# Fitting a minibinder to an ester cyclase

How do you cover a greasy protein surface while satisfying the charged groups and backbone around it? That was the problem at this site on an ester cyclase from Desulforhopalus sp. IMCC35007, where aromatic and aliphatic side chains lay beside arginines and a strand edge.

The target: MLCKKFAVQLRTAIPNISIVDIKFLTQDVNTIVWQRAFKGRHEGEMQGIPPSGKKVRWVDLVVTRFENGKIAEEWVVSGLMGELLLKVSRS

The 86-residue starting binder: MKNLSKSQRKAAIVAIIASILNLLFDGGDEDDVDPDPDTSVDIRIPEEYVEEAKEAVARINGYKHYEAKIFRDENGNLYVRISRRR

Backbone model:
């Protein structure tokens, strides 16, 4: 089984992926809480979910802690898998 | 919006660009990346961060395998496009 990096998996599943909004929610000295909204078309398999062929949109909630100008830690709550499951189930 | 200093605002955009590069482009300019030759990603940037977006574009254009440009759509919305350098 070929193990692909997540970025390749994501762009293969949604080749026309784009970020349509970025929203800063709060920030302290070294930590940012922000959202990123995506859109695209679900054209490939993603983590066991077969392609639906449908337009998909989702939001990630991200907490990024940085040190010395670099990302030190990052936490993501993603709406991606829920959106893909919903679109596959609504045929 | 929180009371962000100019320095904090700049750092936030740099971190967000780095986060997006990690998610969609495997951390930027790595020689061992198996590139998808036709992939590009458009990123809408809030208008108040136009100067930070210009700095981010300049940084990405220093990369070996990727390039970026800043542009506006027909409605005036600000975007950064990141793509694989040919």

All structures and outcomes here are computed predictions, untested by experiment.

At the start, the binder's first helix lay across the target's F24, W34 and F66, and its first strand paired with the backbone of target I19. A script made each set of changes to the parent sequence, meaning the best design up to that point.

## 1. Y49D

The thing to know about Y49D is that it weakened the predicted interaction. The binder's loop tyrosine had rested against target F24, and with aspartate the binder found no reliable placement. A small, charged side chain was probably a poor substitute for a ring against a ring. The starting sequence stayed.

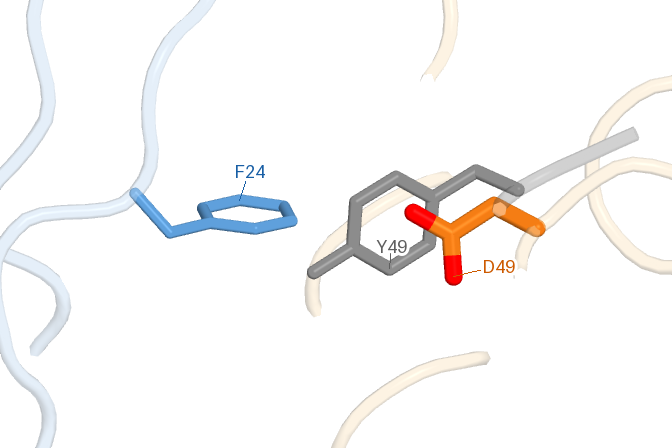
Y49D beside target F24, with the old side chain gray, the new one orange and target residues blue. Dashes in these pictures mark polar contacts in a single prediction; the description keeps to bonds found in a majority of the models.

## 2. D34E

Set against the parent sequence, D34E came out better in the prediction and was kept. The loop aspartate had made no lasting contact, whereas glutamate grazed target C3 and K5. Its extra methylene may have brought the negative charge nearer that lysine. A backbone hydrogen bond to target R11 also passed from binder L24 to T39.

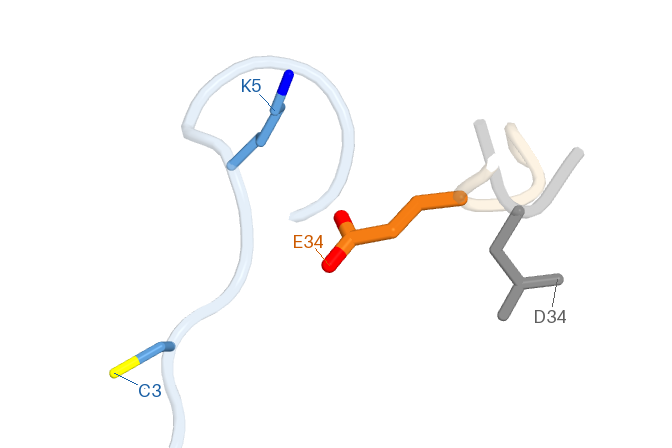
D34E with target C3 and K5.

## 3. V14R

Adding V14R was expected to tighten binding, and it was carried forward. The helix valine had brushed target G69, while arginine had no consistent partner. Binder L24 regained its backbone hydrogen bond to target R11 but stopped packing against it. These contacts did not readily explain the gain.

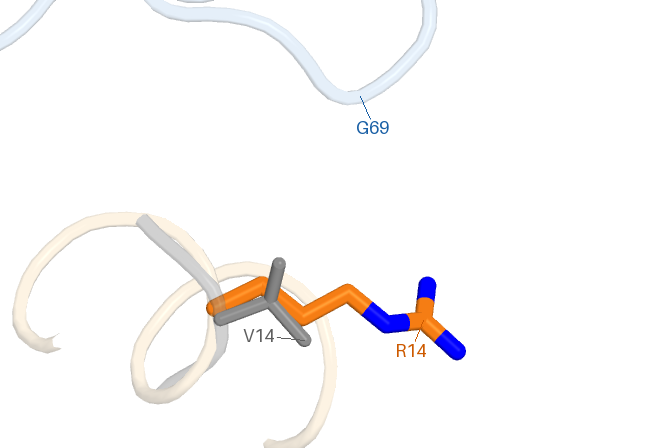
V14R with target G69.

## 4. Q8Y, I13V, R44K, I45E

Together, Q8Y, I13V, R44K and I45E greatly weakened the modelled interaction and were discarded. The original residues had touched target Q27, F24, I19 with V20, and, faintly, I22, respectively. Afterward, no dependable binding arrangement emerged. Placing a charge near target I22 may have hurt, but no single change could be blamed.

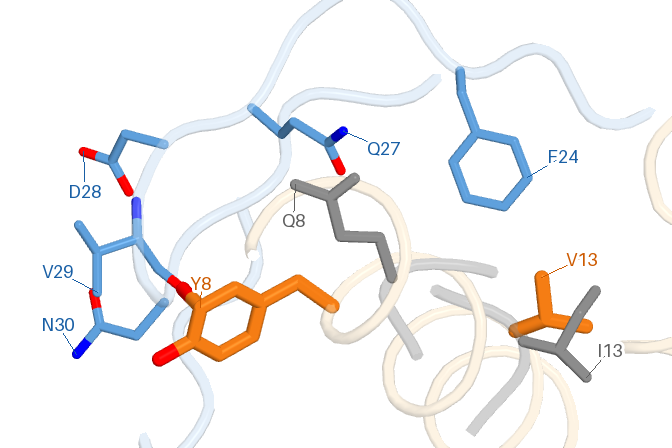
Q8Y and I13V with target F24, Q27, D28, V29 and N30.

## 5. T39S

Compared with the parent sequence, T39S was predicted to be about equivalent, so it was not adopted. Serine preserved the hydroxyl and a hydrogen bond to target R11, although the backbone bond disappeared. Threonine's methyl group seemed dispensable at this strand position.

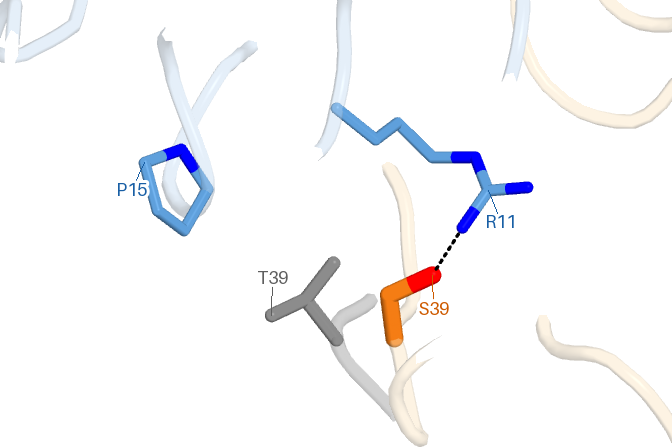
T39S with target R11 and P15.

## 6. N22R, D31E, T39S, I43V

Adding N22R, D31E, T39S and I43V was predicted to make binding tighter, and all four were kept. In the helix, N22 had skimmed target A7 and I71; arginine skimmed I71 and E74, perhaps benefiting from the glutamate's opposite charge. Binder position 31 stayed off the interface, S39 retained the hydrogen bonding to target R11, and V43 still packed against target I19. Binder R14 also settled onto target F66. T39S alone had done little, suggesting that the gain involved the other changes.

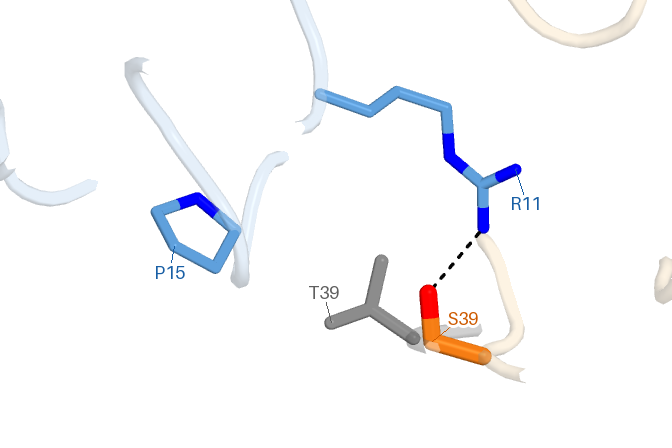
T39S with target R11 and P15.

## 7. Q8E, E31K, V33A, P37E

What mattered about Q8E, E31K, V33A and P37E was that they weakened the computed interaction, so the parent sequence stood. Binder E8 kept the backbone bond to target Q27 and added packing there, while positions 31 and 33 remained uninvolved. Replacing the loop proline moved position 37 from target V8 to R11. Binder R14 lost target F66, and binder V41 lost its packing on target R11. A looser loop might have offset any charge attraction.

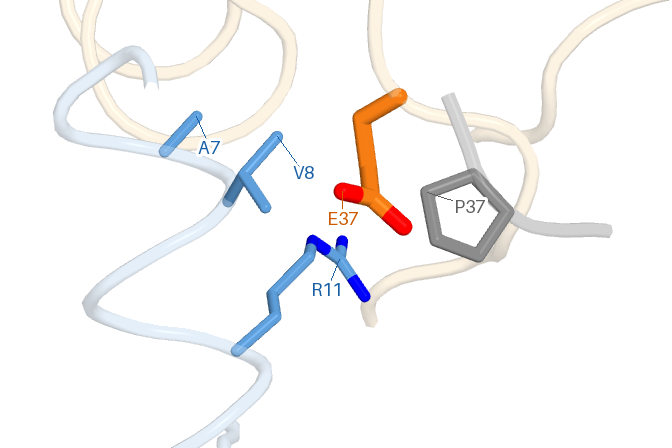
P37E with target A7, V8 and R11, the old binder laid onto the new pose.

## 8. I16V, P35V

The pair I16V and P35V bettered the parent sequence in the prediction and went forward. Though smaller, binder V16 still fitted against target I22, F24 and W34. In the loop, V35 reached target A7, adding a nonpolar contact that proline had lacked. Around target R11, binder S40 gained a backbone hydrogen bond, S39 lost a hydrogen bond and V41 lost packing. Binder R14 also left target F66. Either change, or both, could have supplied the benefit.

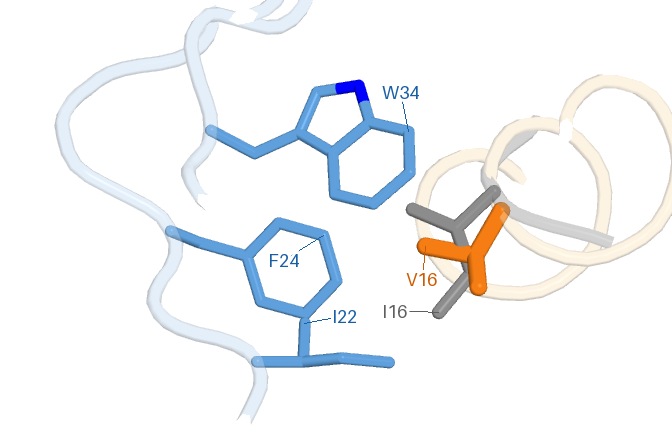
I16V with target I22, F24 and W34.

## 9. I13M

Adding I13M made little difference to predicted binding, and it was dropped. By now the helix isoleucine only grazed target F24, and methionine made no persistent contact. There was apparently little to lose here.

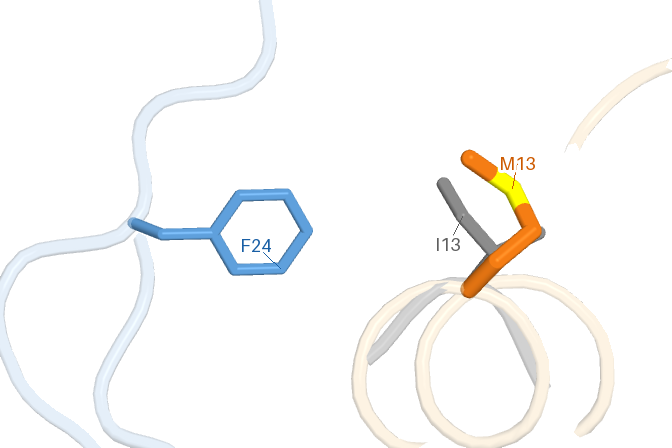
I13M with target F24.

## 10. R14W, D26E, D42Y, R44K

The combination of R14W, D26E, D42Y and R44K weakened the predicted interaction and was set aside. Binder W14 packed against target F66, and the strand's backbone bonds to target I19 survived. Binder E26 still touched target K5 and A7, but lost aspartate's hydrogen bond to the A7 backbone, possibly because it was too long. Binder S40 also lost its bond to target R11. New packing, including binder A15 on target T64, evidently did not compensate.

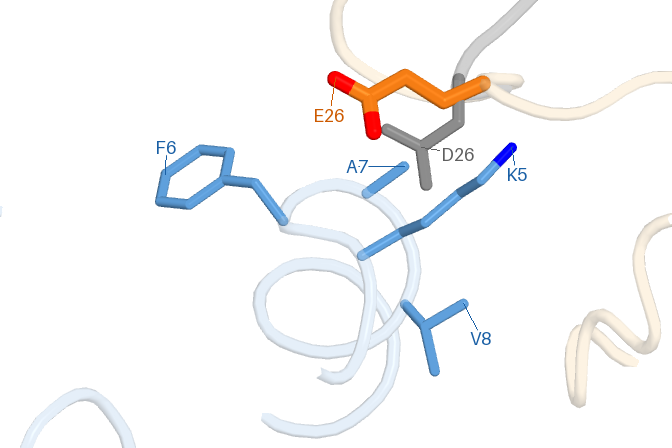
D26E with target K5, F6, A7 and V8.

## 11. V41L

Relative to the parent sequence, V41L was computed to be worse, and valine stayed. That strand residue had lightly touched target R11, I17, S18 and I19. Leucine pressed against I17 and S18, and binder A15 gained target I32, but binder L23 lost target L10. Extra bulk may have disturbed the seating of the neighbouring helix.

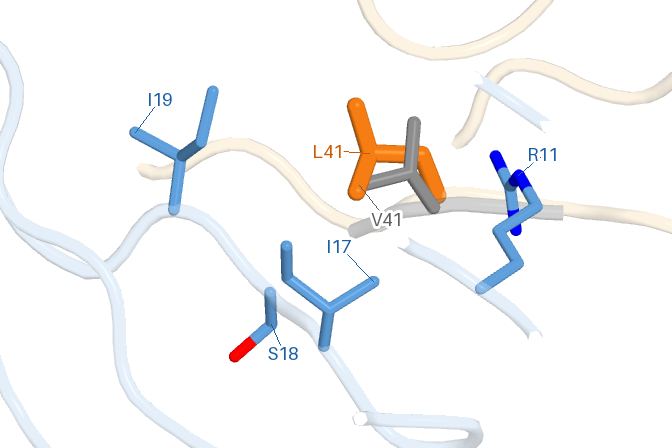
V41L with target R11, I17, S18 and I19.

## 12. A18R, I20F, V35I, V43L

Adding A18R, I20F, V35I and V43L was expected to make binding far weaker, so none was retained. Binder R18 kept target I71 and hydrogen-bonded to the backbone of target G69. Binder F20 and L43 both stayed on target I19. Binder I35 traded packing on target A7 for glancing contacts with V8 and R11, and binder D26 lost target K5. Every side chain had grown, making crowding a plausible cause.

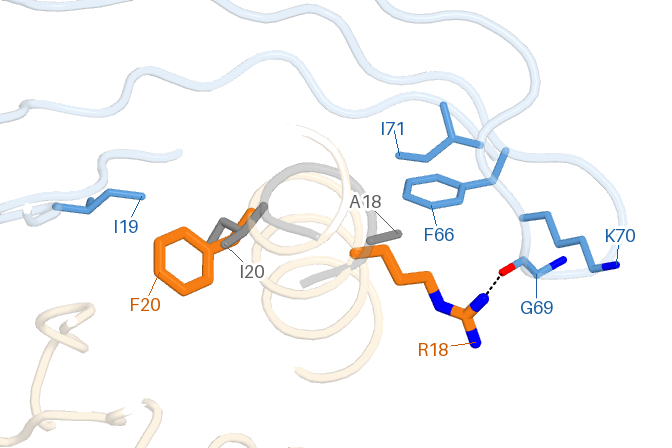
A18R and I20F with target I19, F66, G69, K70 and I71.

## 13. Q8N, A12P, V16A, R44V

The main point about Q8N, A12P, V16A and R44V is that they weakened the modelled interaction, and they were rejected. The shorter binder N8 no longer held target Q27, and binder A16 no longer reached target I22. Binder P12 still touched target F24, though proline could have strained the helix. Binder V44 preserved the strand pairing and packing on target V20. The losses seemed to outweigh fresh contacts with target I32 and R11.

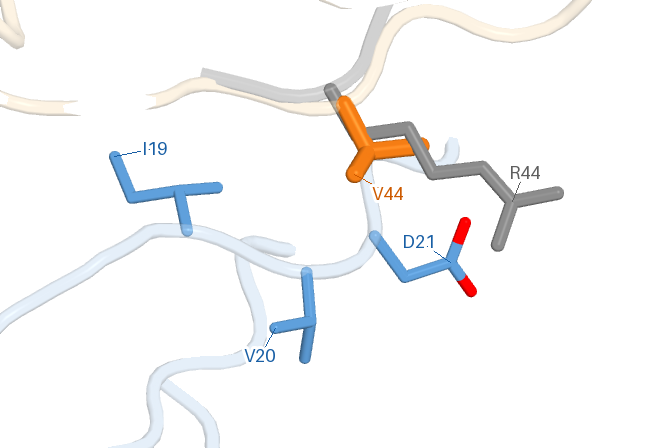
R44V with target I19, V20 and D21.

## 14. I45F

Against the parent sequence, I45F fared worse in the prediction and was not kept. The loop isoleucine had just reached target I22; phenylalanine made no stable contact. Binder V16 also lost I22, while binder M1 gained target F24 and contacts around target R11 rearranged. The ring may have shifted the binder's fit indirectly.

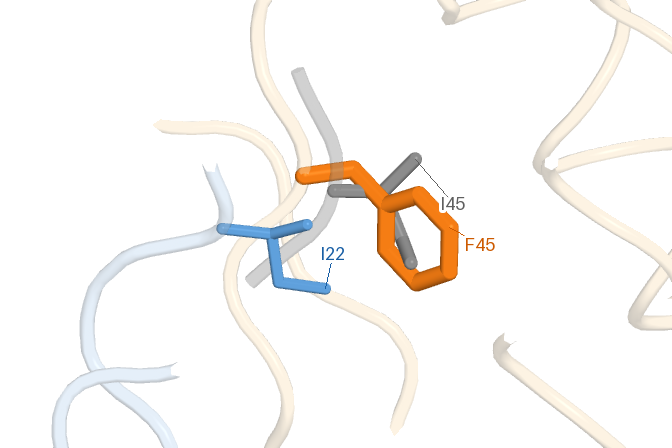
I45F with target I22.

## 15. V41L, K54E

Adding V41L and K54E was predicted to weaken binding, leaving the parent sequence in place. Position 54, in the binder's second helix, contacted the target with neither charge. Leucine again packed against target I17 and S18, and binder L23 again lost target L10. The echo of design 11 pointed toward the leucine.

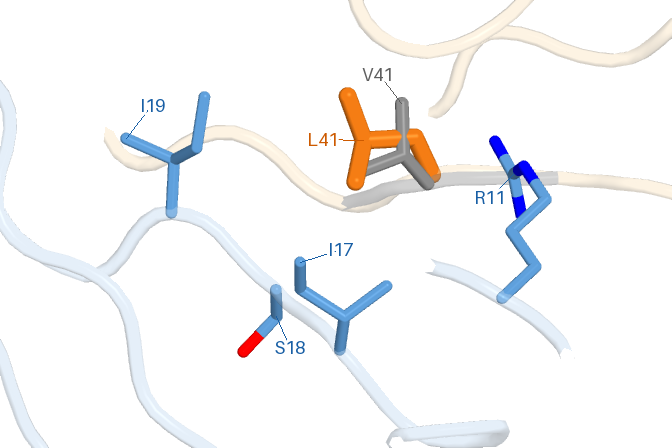
V41L with target R11, I17, S18 and I19.

## 16. V16T, S39V, V41M, R44Y

Taken together, V16T, S39V, V41M and R44Y severely weakened the predicted interaction and were dropped. Binder T16 put a hydroxyl into a greasy patch and lost target F24. Binder V39 and Y44 kept their predecessors' contacts, while M41 spread across target I17, S18, I19 and F38. Meanwhile, binder Q8 lost its bond to target Q27, L24 lost target I17, and D26 lost target K5. As with leucine, a larger residue at 41 may have gained contacts at its neighbours' expense.

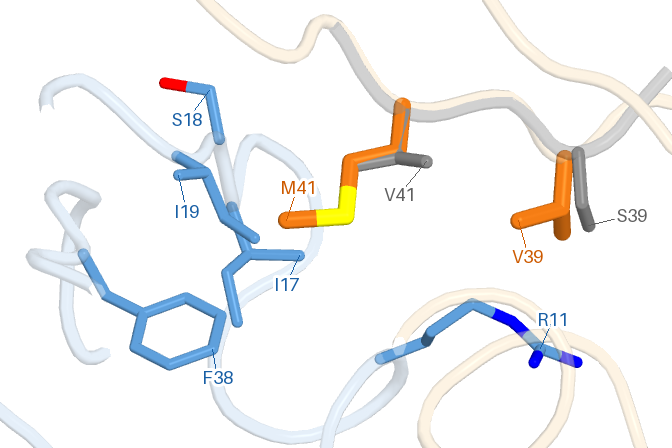
V41M and S39V with target R11, I17, S18, I19 and F38.

## What this target wants

Design 8 was the best overall, carrying V14R, I16V, N22R, D31E, D34E, P35V, T39S and I43V. Its modelled interface was confident, and it was predicted to be far better than the start.

The final sequence: MKNLSKSQRKAAIRAVIASILRLLFDGGDEEDVEVDPDSSVDVRIPEEYVEEAKEAVARINGYKHYEAKIFRDENGNLYVRISRRR

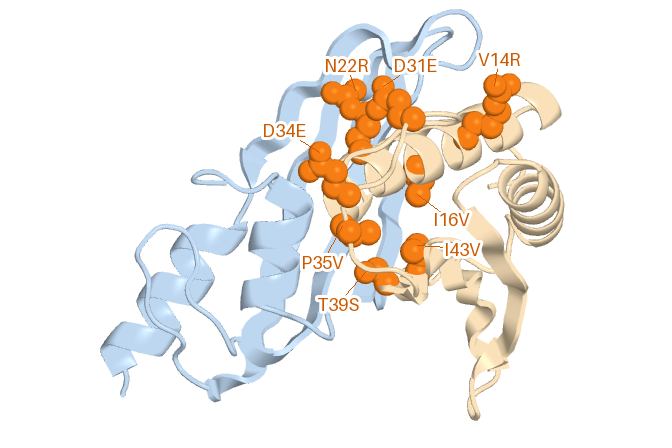
The final complex, with the target pale blue, the binder pale orange and side chains that differ from the start as orange spheres.

The predictions favored a nonpolar helix face: small alanines at binder positions 11, 12 and 18, a branched hydrophobe at 16 against target I22, F24 and W34, and leucines at 23 and 24 over target L10. Binder I20 and V43 covered target I19, and Y49 supplied a ring for target F24.

Polar contacts framed this core. Binder Q8 bonded to target Q27, S19 to target R36 and E74, and D26 to the backbone of target A7, while the backbones at binder 42 and 44 paired with target I19. The predictions also favored glutamate at binder 34 and arginine at 14, with latitude at 13 and 39.

They argued against aspartate at binder 49, extra bulk at 41 and phenylalanine at 45. Less certainly, because the changes came in groups, they discouraged alanine or threonine at 16, proline within the helix, a longer acid at 26, and enlarging several interface side chains at once.